The target is the VAC14 homolog protein, with the sequence: MSDKDYSPLSSACVRALSDKLYDKRKAAALEIEKMVKDFAAVNNQEQISRLIRVLEEFAMSHNPHTRKGGLIGLAAVAIGLGTRVWHSLFC

The starting nanobody, numbered sequentially along its chain, is: QVKLQESGGGLVQPGGSLRLSCASSVPISSFLIMGWYRQAPGKQRELVAGILSESFTPYADSVKGRFTISRDDAKNTVFLQMNSLTTEDTAVYYCNAHQFSGGALQDYWGQGTQVTVSS

Co-folded model of the target and the binder:
Amino acid sequence: MSDKDYSPLSSACVRALSDKLYDKRKAAALEIEKMVKDFAAVNNQEQISRLIRVLEEFAMSHNPHTRKGGLIGLAAVAIGLGTRVWHSLFC
Amino acid sequence: QVKLQESGGGLVQPGGSLRLSCASSVPISSFLIMGWYRQAPGKQRELVAGILSESFTPYADSVKGRFTISRDDAKNTVFLQMNSLTTEDTAVYYCNAHQFSGGALQDYWGQGTQVTVSS
Repeated sequence: MSDKDYSPLSSACVRALSDKLYDKRKAAALEIEKMVKDFAAVNNQEQISRLIRVLEEFAMSHNPHTRKGGLIGLAAVAIGLGTRVWHSLFC
Repeated sequence: QVKLQESGGGLVQPGGSLRLSCASSVPISSFLIMGWYRQAPGKQRELVAGILSESFTPYADSVKGRFTISRDDAKNTVFLQMNSLTTEDTAVYYCNAHQFSGGALQDYWGQGTQVTVSS
């Protein structure tokens, strides 16, 4: 991973999203869901939009683990915004 | 005031195709999440397909490979292409969108369009 600024994600969260182990990617996605709920509670659309752009970049990565991390992260954003019917994306 | 209006429903034979449209009164670039839901008689409304921002488009398992959600920002329209239809797809189909407005996350629903798959 690069020195790139993936704010609002921490570098630890970025590494966990790209991990080869599903359980670590899932744990990072749960952190993202919480972040989104916190941003939504204070109406911070800018940070939610930035988070989506970062995760879409990951979903287009040539690295298969990073791609999986981007996809599970985007699912977590949808869940955090209150679209609970989308929760099946984690399964 | 945001208004969503569905069109393109109708009667179609099994194996046929339909394309649903959801026209928005405001630029759809302002929405964070849009989606298509359906409700069959006696059942709860269920997610059919979603679109998050641009490229992330989840589908219900029952429609994967047959349905495609897409958007055209220039036309302020979201589409649902439905192929290989079966009688199990008979339902009222609803368009839904979410945006921040007035400092809060708002969701909007269309009035629905009937899709009937029958011989």

All structures and binding effects here are computed rather than measured, so however plausible, they remain predictions.

Step 1. What does M34L, in the binder's CDR1, do to the starting design?

Result: Predicted affinity is essentially unchanged. M34 only grazes target W86, and leucine, another hydrophobic side chain of similar size, does the same. The starting design remains the best design so far.

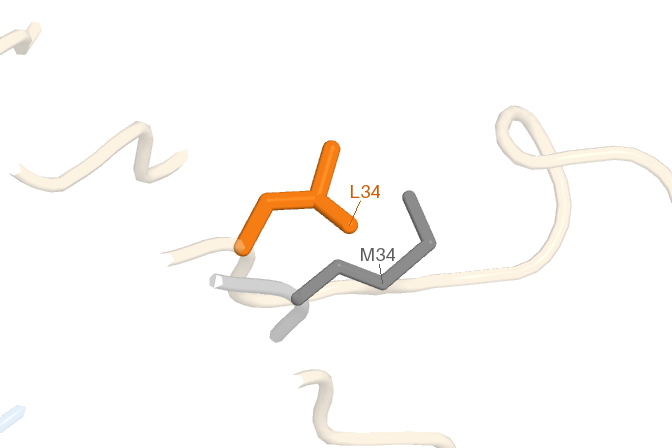
M34L, with no target residue near enough to draw; close-ups show the old side chain in gray, the new one in orange and target residues in blue. Throughout, dashed lines are the polar contacts of just the one model drawn; a bond that most other predictions lack is treated as absent in the text.

Step 2. How does the starting design respond to H98R+A104G in CDR3?

Result: The pair is computed to be about neutral. H98 brushes target T83, and the longer arginine reaches L81 and G82 as well, though only lightly. Position 104 stays marginally in touch with target N43. Elsewhere, binder I33 and Y37 lose their packing against target A78 and V85, respectively. Neither substitution is kept.

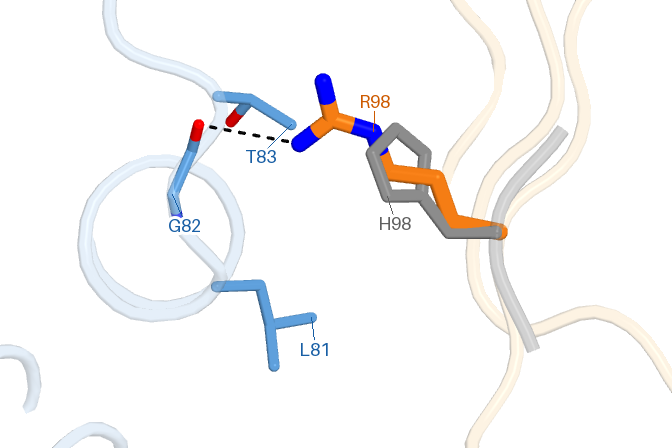
H98R beside target L81, G82 and T83.

Step 3. What is the effect of L32A in CDR1?

Result: Predicted affinity decreases. L32 makes only glancing contact with target S49 and L81, which hardly explains the loss, and the variant cannot be placed reliably on the target. The leucine may help shape its loop or cover nonpolar surface that alanine cannot reach. L32 stays.

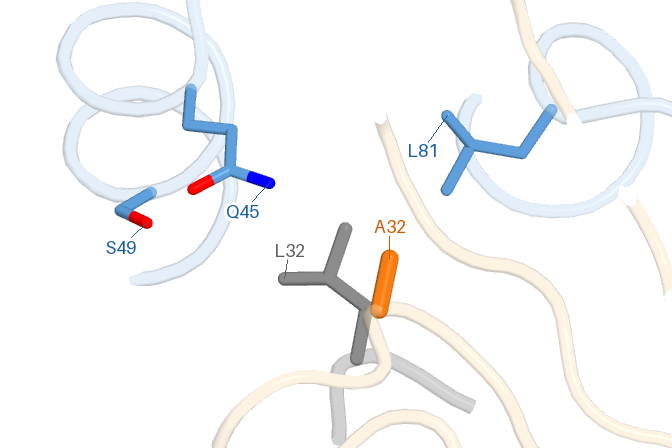
L32A with target Q45, S49 and L81.

Step 4. How does L52K, in CDR2, compare with the starting design?

Result: The substitution is computed to be unfavorable. Binder L52 rests against target L74, a contact between two hydrophobic side chains. The lysine variant has no dependable bound model, but a likely problem is the cost of taking a charged group out of water next to a nonpolar surface. It is dropped.

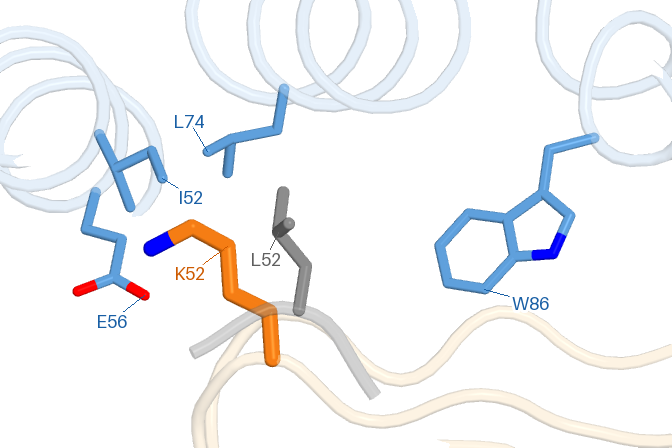
L52K, overlaid on the earlier pose, with target I52, E56, L74 and W86.

Step 5. What follows from P58A+H98R+S101D, spanning CDR2 and CDR3?

Result: Predicted affinity decreases. P58 lies against target W86 and L89, H98 skims T83, and S101 has no consistent partner. Alanine offers less nonpolar surface than proline, and aspartate adds a charge, but with the variant's placement uncertain, no single substitution can be blamed. The starting design stands.

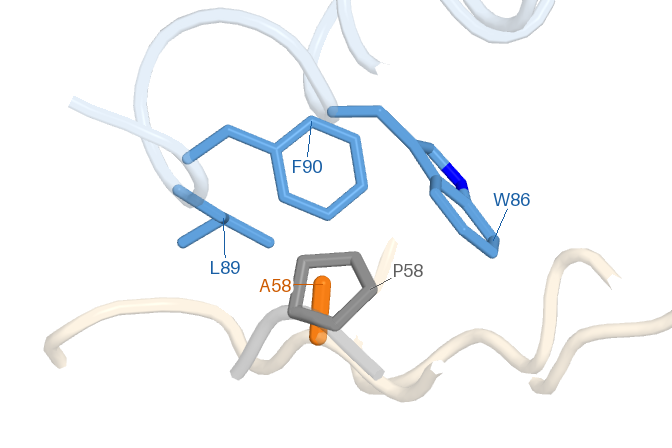
P58A near target W86, L89 and F90.

Step 6. How does the starting design fare with P58M+F100L+L105I, again in CDR2 and CDR3?

Result: The combination is computed to be favorable. M58 keeps proline's contacts with target W86 and L89 and adds A75, which binder F56 gives up. L100 retains target N43 and Q45 while trading I48 for A40. I105 holds on to target L81 and also reaches A40. Nearby, binder H98 now meets target G82 and hydrogen-bonds to the backbone of L81.

Each position stays nonpolar but changes shape, which suggests a better fit, although the credit cannot be divided. This variant becomes the best design so far.

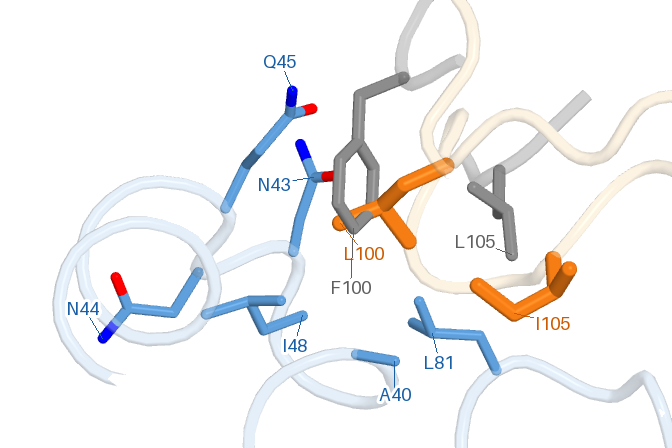
F100L and L105I among target A40, N43, N44, Q45, I48 and L81.

Step 7. What happens when L32F+G102H, in CDR1 and CDR3, is added to the step 6 design?

Result: Predicted affinity decreases. L32 now sits firmly against target Q45 and L81, while G102 just brushes N43. Both replacements add rings, so crowding is plausible at either site, but there is no trustworthy model of the complex to check. The pair is discarded.

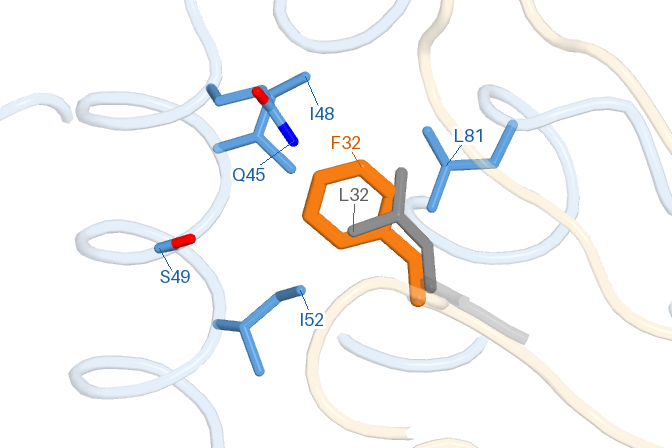
L32F with target Q45, I48, S49, I52 and L81.

Step 8. What does G103R do in CDR3?

Result: This substitution is computed to be strongly unfavorable. G103 lies lightly alongside target A40, A41 and N43, and the arginine variant finds no convincing placement. Glycine can approach a surface closely and adopt backbone angles that other residues resist, so a long, charged side chain may clash or distort the loop. G103 is retained.

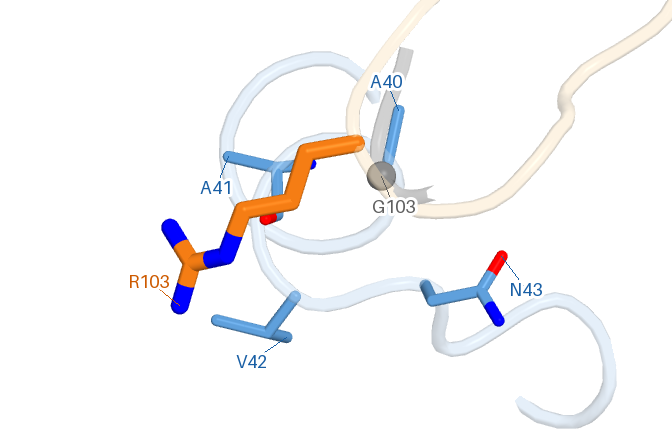
G103R, overlaid on the earlier pose, with target A40, A41, V42 and N43.

Step 9. How does L32W+L100M+I105V, in CDR1 and CDR3, compare with the step 6 design?

Result: Predicted affinity decreases sharply. The original residues cover one connected patch of the target: L32 meets Q45 and L81, L100 meets A40, N43 and Q45, and I105 meets A40 and L81. How the variant binds is unresolved. Since all the replacements are hydrophobic, size and shape probably matter too, though their separate effects are unknown. None is kept.

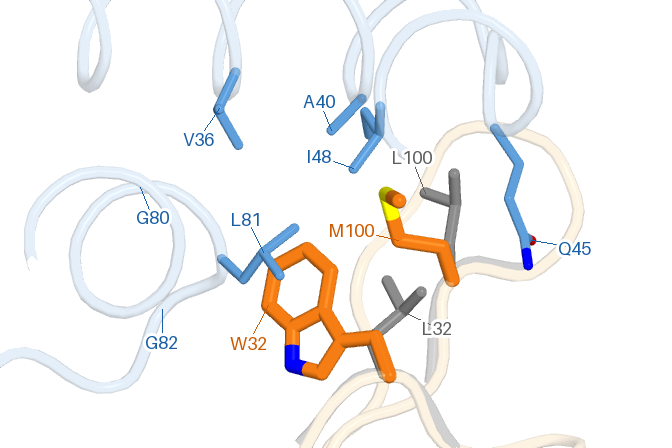
L100M and L32W, overlaid on the earlier pose, near target A40, Q45, I48 and L81.

Step 10. What is the effect of L100S in CDR3?

Result: A large decrease in predicted affinity follows. L100 nestles against target A40, N43 and Q45, and with serine the binding pose becomes unreliable. Asparagine and glutamine have polar tips but also carbon atoms that leucine can cover, and a small, polar serine probably leaves that space unfilled. L100 stays.

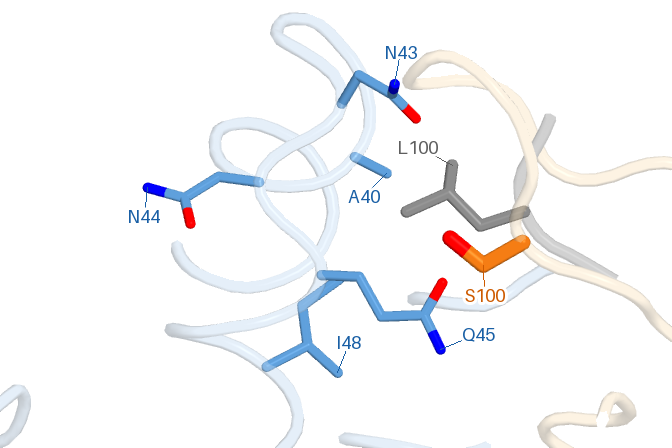
L100S, overlaid on the earlier pose, with target A40, N43, N44, Q45 and I48.

Step 11. What does H98R+A104G do in CDR3 of the step 6 design?

Result: Predicted affinity increases. H98 already hydrogen-bonds to the backbone of target L81 and lies against G82 and T83. R98 keeps that bond and adds hydrogen bonds to the G82 backbone and to T83, as suits a long side chain rich in donors. Position 104 only skims target A40, before and after.

Elsewhere, the backbone of binder S30 bonds to target Q45, binder M58 gains target A78, and binder L100 gains target N44. Binder I33 and M58 lose target W86, and binder L47 loses target V85. Arginine is the more visible contributor, but glycine's flexibility may also help. The pair was neutral in step 2, so its value appears to depend on the step 6 substitutions. This is now the best design so far.

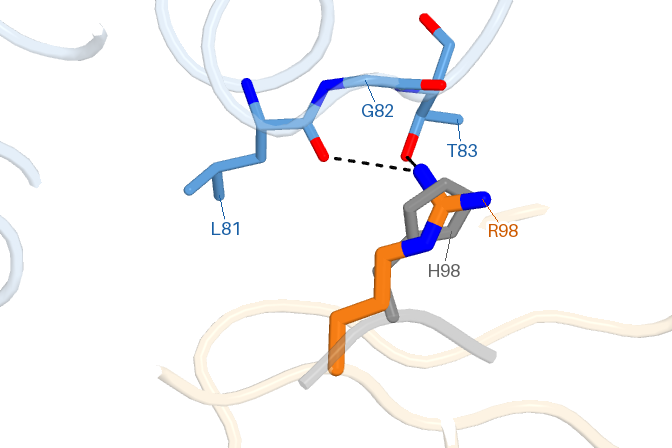
H98R with target L81, G82 and T83.

Step 12. How does the step 11 design respond to L32A+L100F, in CDR1 and CDR3?

Result: The pair is computed to be highly unfavorable. L32 contacts target Q45, I48 and L81. L100 contacts target A40, N43, N44, Q45 and I48, and its backbone hydrogen-bonds to Q45. Shrinking one leucine and enlarging the other leaves no credible pose, and either change could be responsible. Both leucines remain.

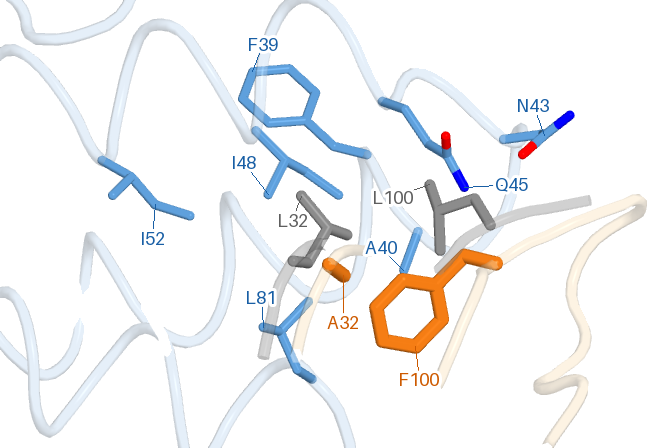
L100F and L32A near target A40, N43, Q45, I48 and L81.

Step 13. What does L100F do by itself?

Result: Predicted affinity decreases steeply. Leucine's snug fit around target Q45 gives way to an uncertain placement, so this substitution is enough for a large loss without L32A. The starting design did accommodate F100, which suggests that the later substitutions leave this site less suited to a broad, rigid ring. The step 11 design stands.

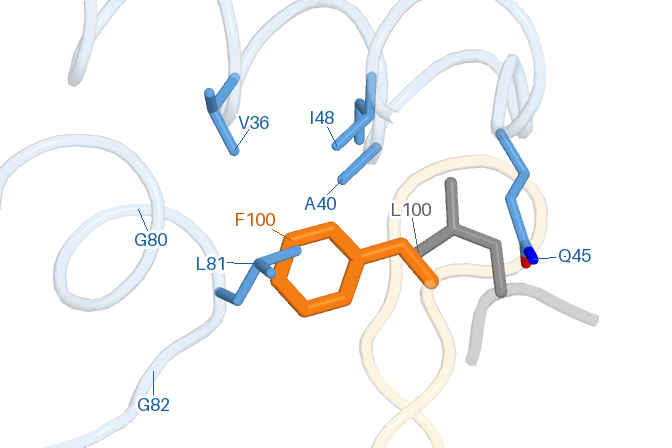
L100F, overlaid on the earlier pose, near target A40, Q45, I48 and L81.

Step 14. What is the effect of R98L in CDR3?

Result: The change is computed to be strongly unfavorable, and the complex can no longer be modelled with confidence. A leucine side chain cannot make arginine's hydrogen bonds to target L81, G82 and T83. Histidine and arginine both donate to the backbone here, so this site appears to need a polar partner. R98 is kept.

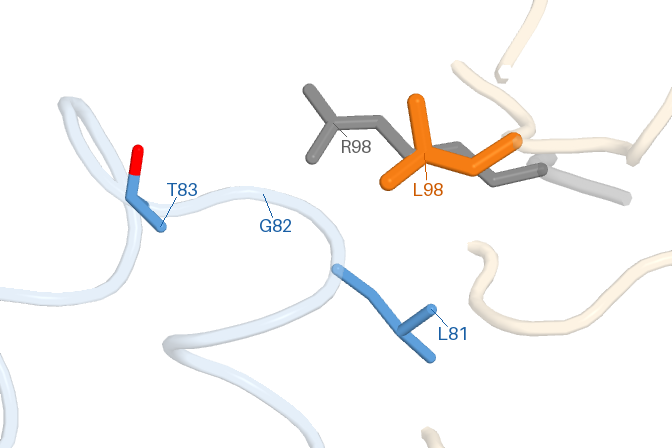
R98L beside target L81, G82 and T83.

Step 15. What comes of R98W+L100G+G104V, all in CDR3?

Result: Predicted affinity decreases greatly. Tryptophan is unlikely to reproduce arginine's bonds to target L81, G82 and T83, glycine removes the side chain lying against A40 and Q45, and valine adds bulk where G104 grazes A40. Any of these could matter, and the variant's pose is too uncertain to say which. It is set aside.

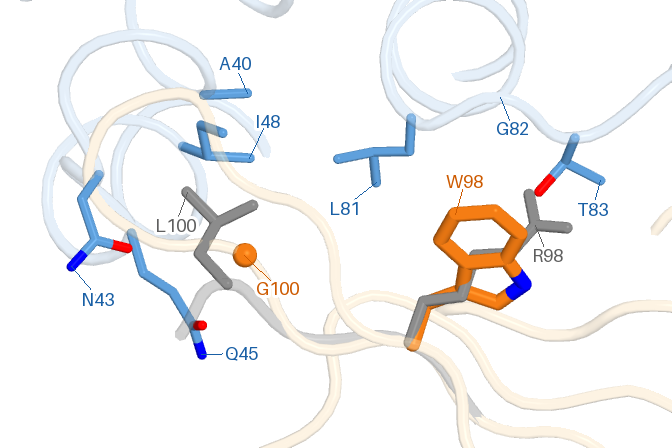
L100G and R98W, overlaid on the earlier pose, near target A40, Q45, L81, G82 and T83.

Step 16. How does S53W+E54I+L100S, in CDR2 and CDR3, compare with the step 11 design?

Result: The set is computed to be very unfavorable. Binder S53 lightly touches target I52 and E56, binder E54 has no lasting contact, and binder L100 sits against the patch around target Q45. No reliable complex emerges. L100S alone was costly in step 10 and could account for this, so little is learned about the CDR2 substitutions. None carries forward.

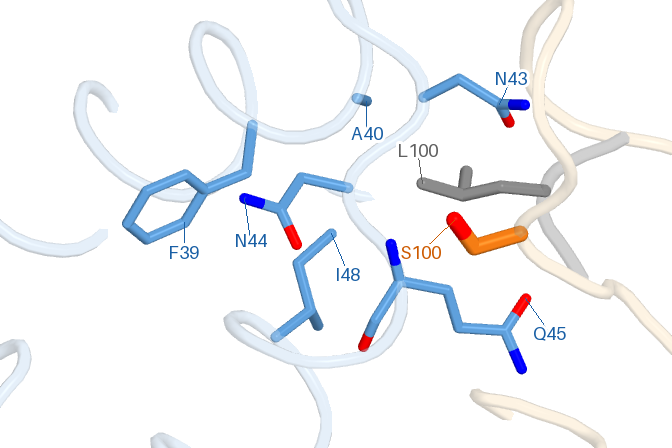
L100S, overlaid on the earlier pose, with target F39, A40, N43, N44, Q45 and I48.

Step 17. What does M34L do in CDR1 of the step 11 design?

Result: Predicted affinity increases. Neither methionine nor leucine contacts the target consistently, so the effect seems indirect, perhaps through the packing that supports the loops. Binder E54 gains contact with target M60, the backbone of binder S55 bonds to target E56, and binder M58 moves from target L89 to T83. Binder L100 and I105 lose target I48 and A40, respectively. Though neutral in step 1, M34L here gives the best design so far.

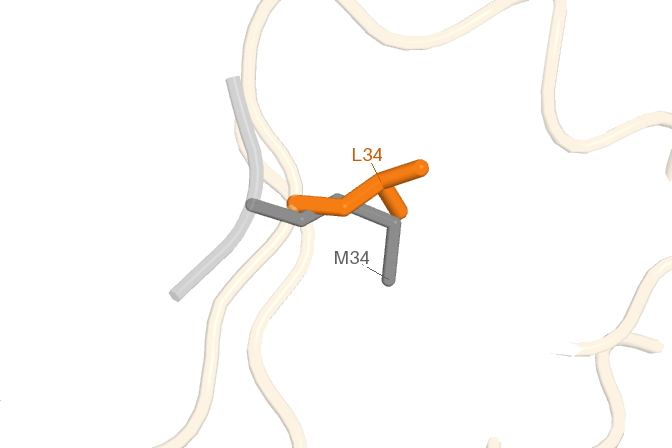
M34L, with no target residue close enough to be drawn.

Step 18. How does the step 17 design fare with M58A+L100F+S101D, in CDR2 and CDR3?

Result: There is a large decrease in predicted affinity. M58 leans on target T83, L100 lies against A40, N43, N44 and Q45, and S101 brushes N43. The variant has no well-defined pose. L100F is a suspect after step 13, though the shorter alanine and the added charge may contribute. All are discarded.

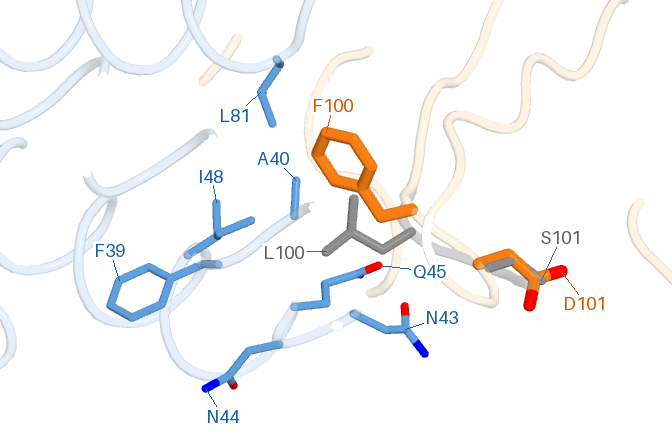
L100F and S101D near target A40, N43, N44, Q45 and L81.

The best design overall comes from step 17 and carries M34L+P58M+H98R+F100L+A104G+L105I. Its predicted affinity is far higher than that of the starting design, and its interface is modelled with moderate confidence.

Its sequence is: QVKLQESGGGLVQPGGSLRLSCASSVPISSFLILGWYRQAPGKQRELVAGILSESFTMYADSVKGRFTISRDDAKNTVFLQMNSLTTEDTAVYYCNARQLSGGGIQDYWGQGTQVTVSS

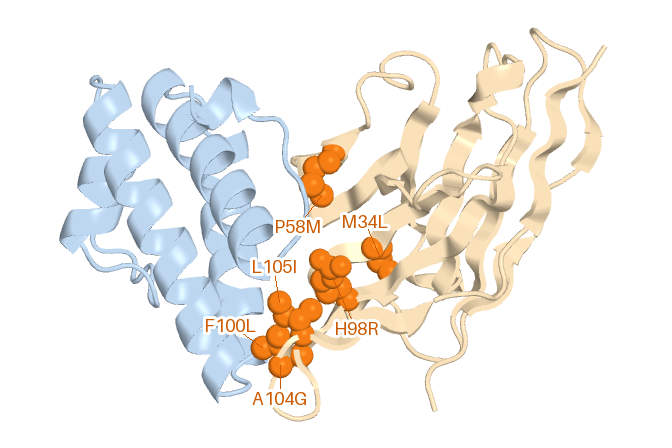
The final complex, with the target in pale blue, the binder in pale orange and side chains that differ from the start as orange spheres.

Against this target, the predictions favor medium-sized aliphatic side chains around target A40, Q45, I48 and L81. Binder L100 covers A40 and the stretch from N43 to Q45, while binder L32, I33 and I105 converge on L81. The backbones of binder S30 and L100 hydrogen-bond to Q45. The adjoining turn, target L81 to T83, calls for a hydrogen-bond donor, and arginine at binder position 98, introduced together with G104, serves best among those tried.

In CDR2, the models favor hydrophobic residues, with binder L52 against target I52, L74 and V77, binder F56 against target L74, A75 and V85, and binder M58 against target T83. Binder S53 and S55 hydrogen-bond to target E56. Binder E54 contacts target M60 but also brings a like charge near E56, a possible liability never tested alone.

The predictions argue against alanine at binder position 32, lysine at 52, leucine at 98, serine at 100 and arginine in place of G103, and against restoring F100 once its surroundings have changed. Context counts, since M34L and H98R+A104G are computed to be favorable only after other substitutions are in place.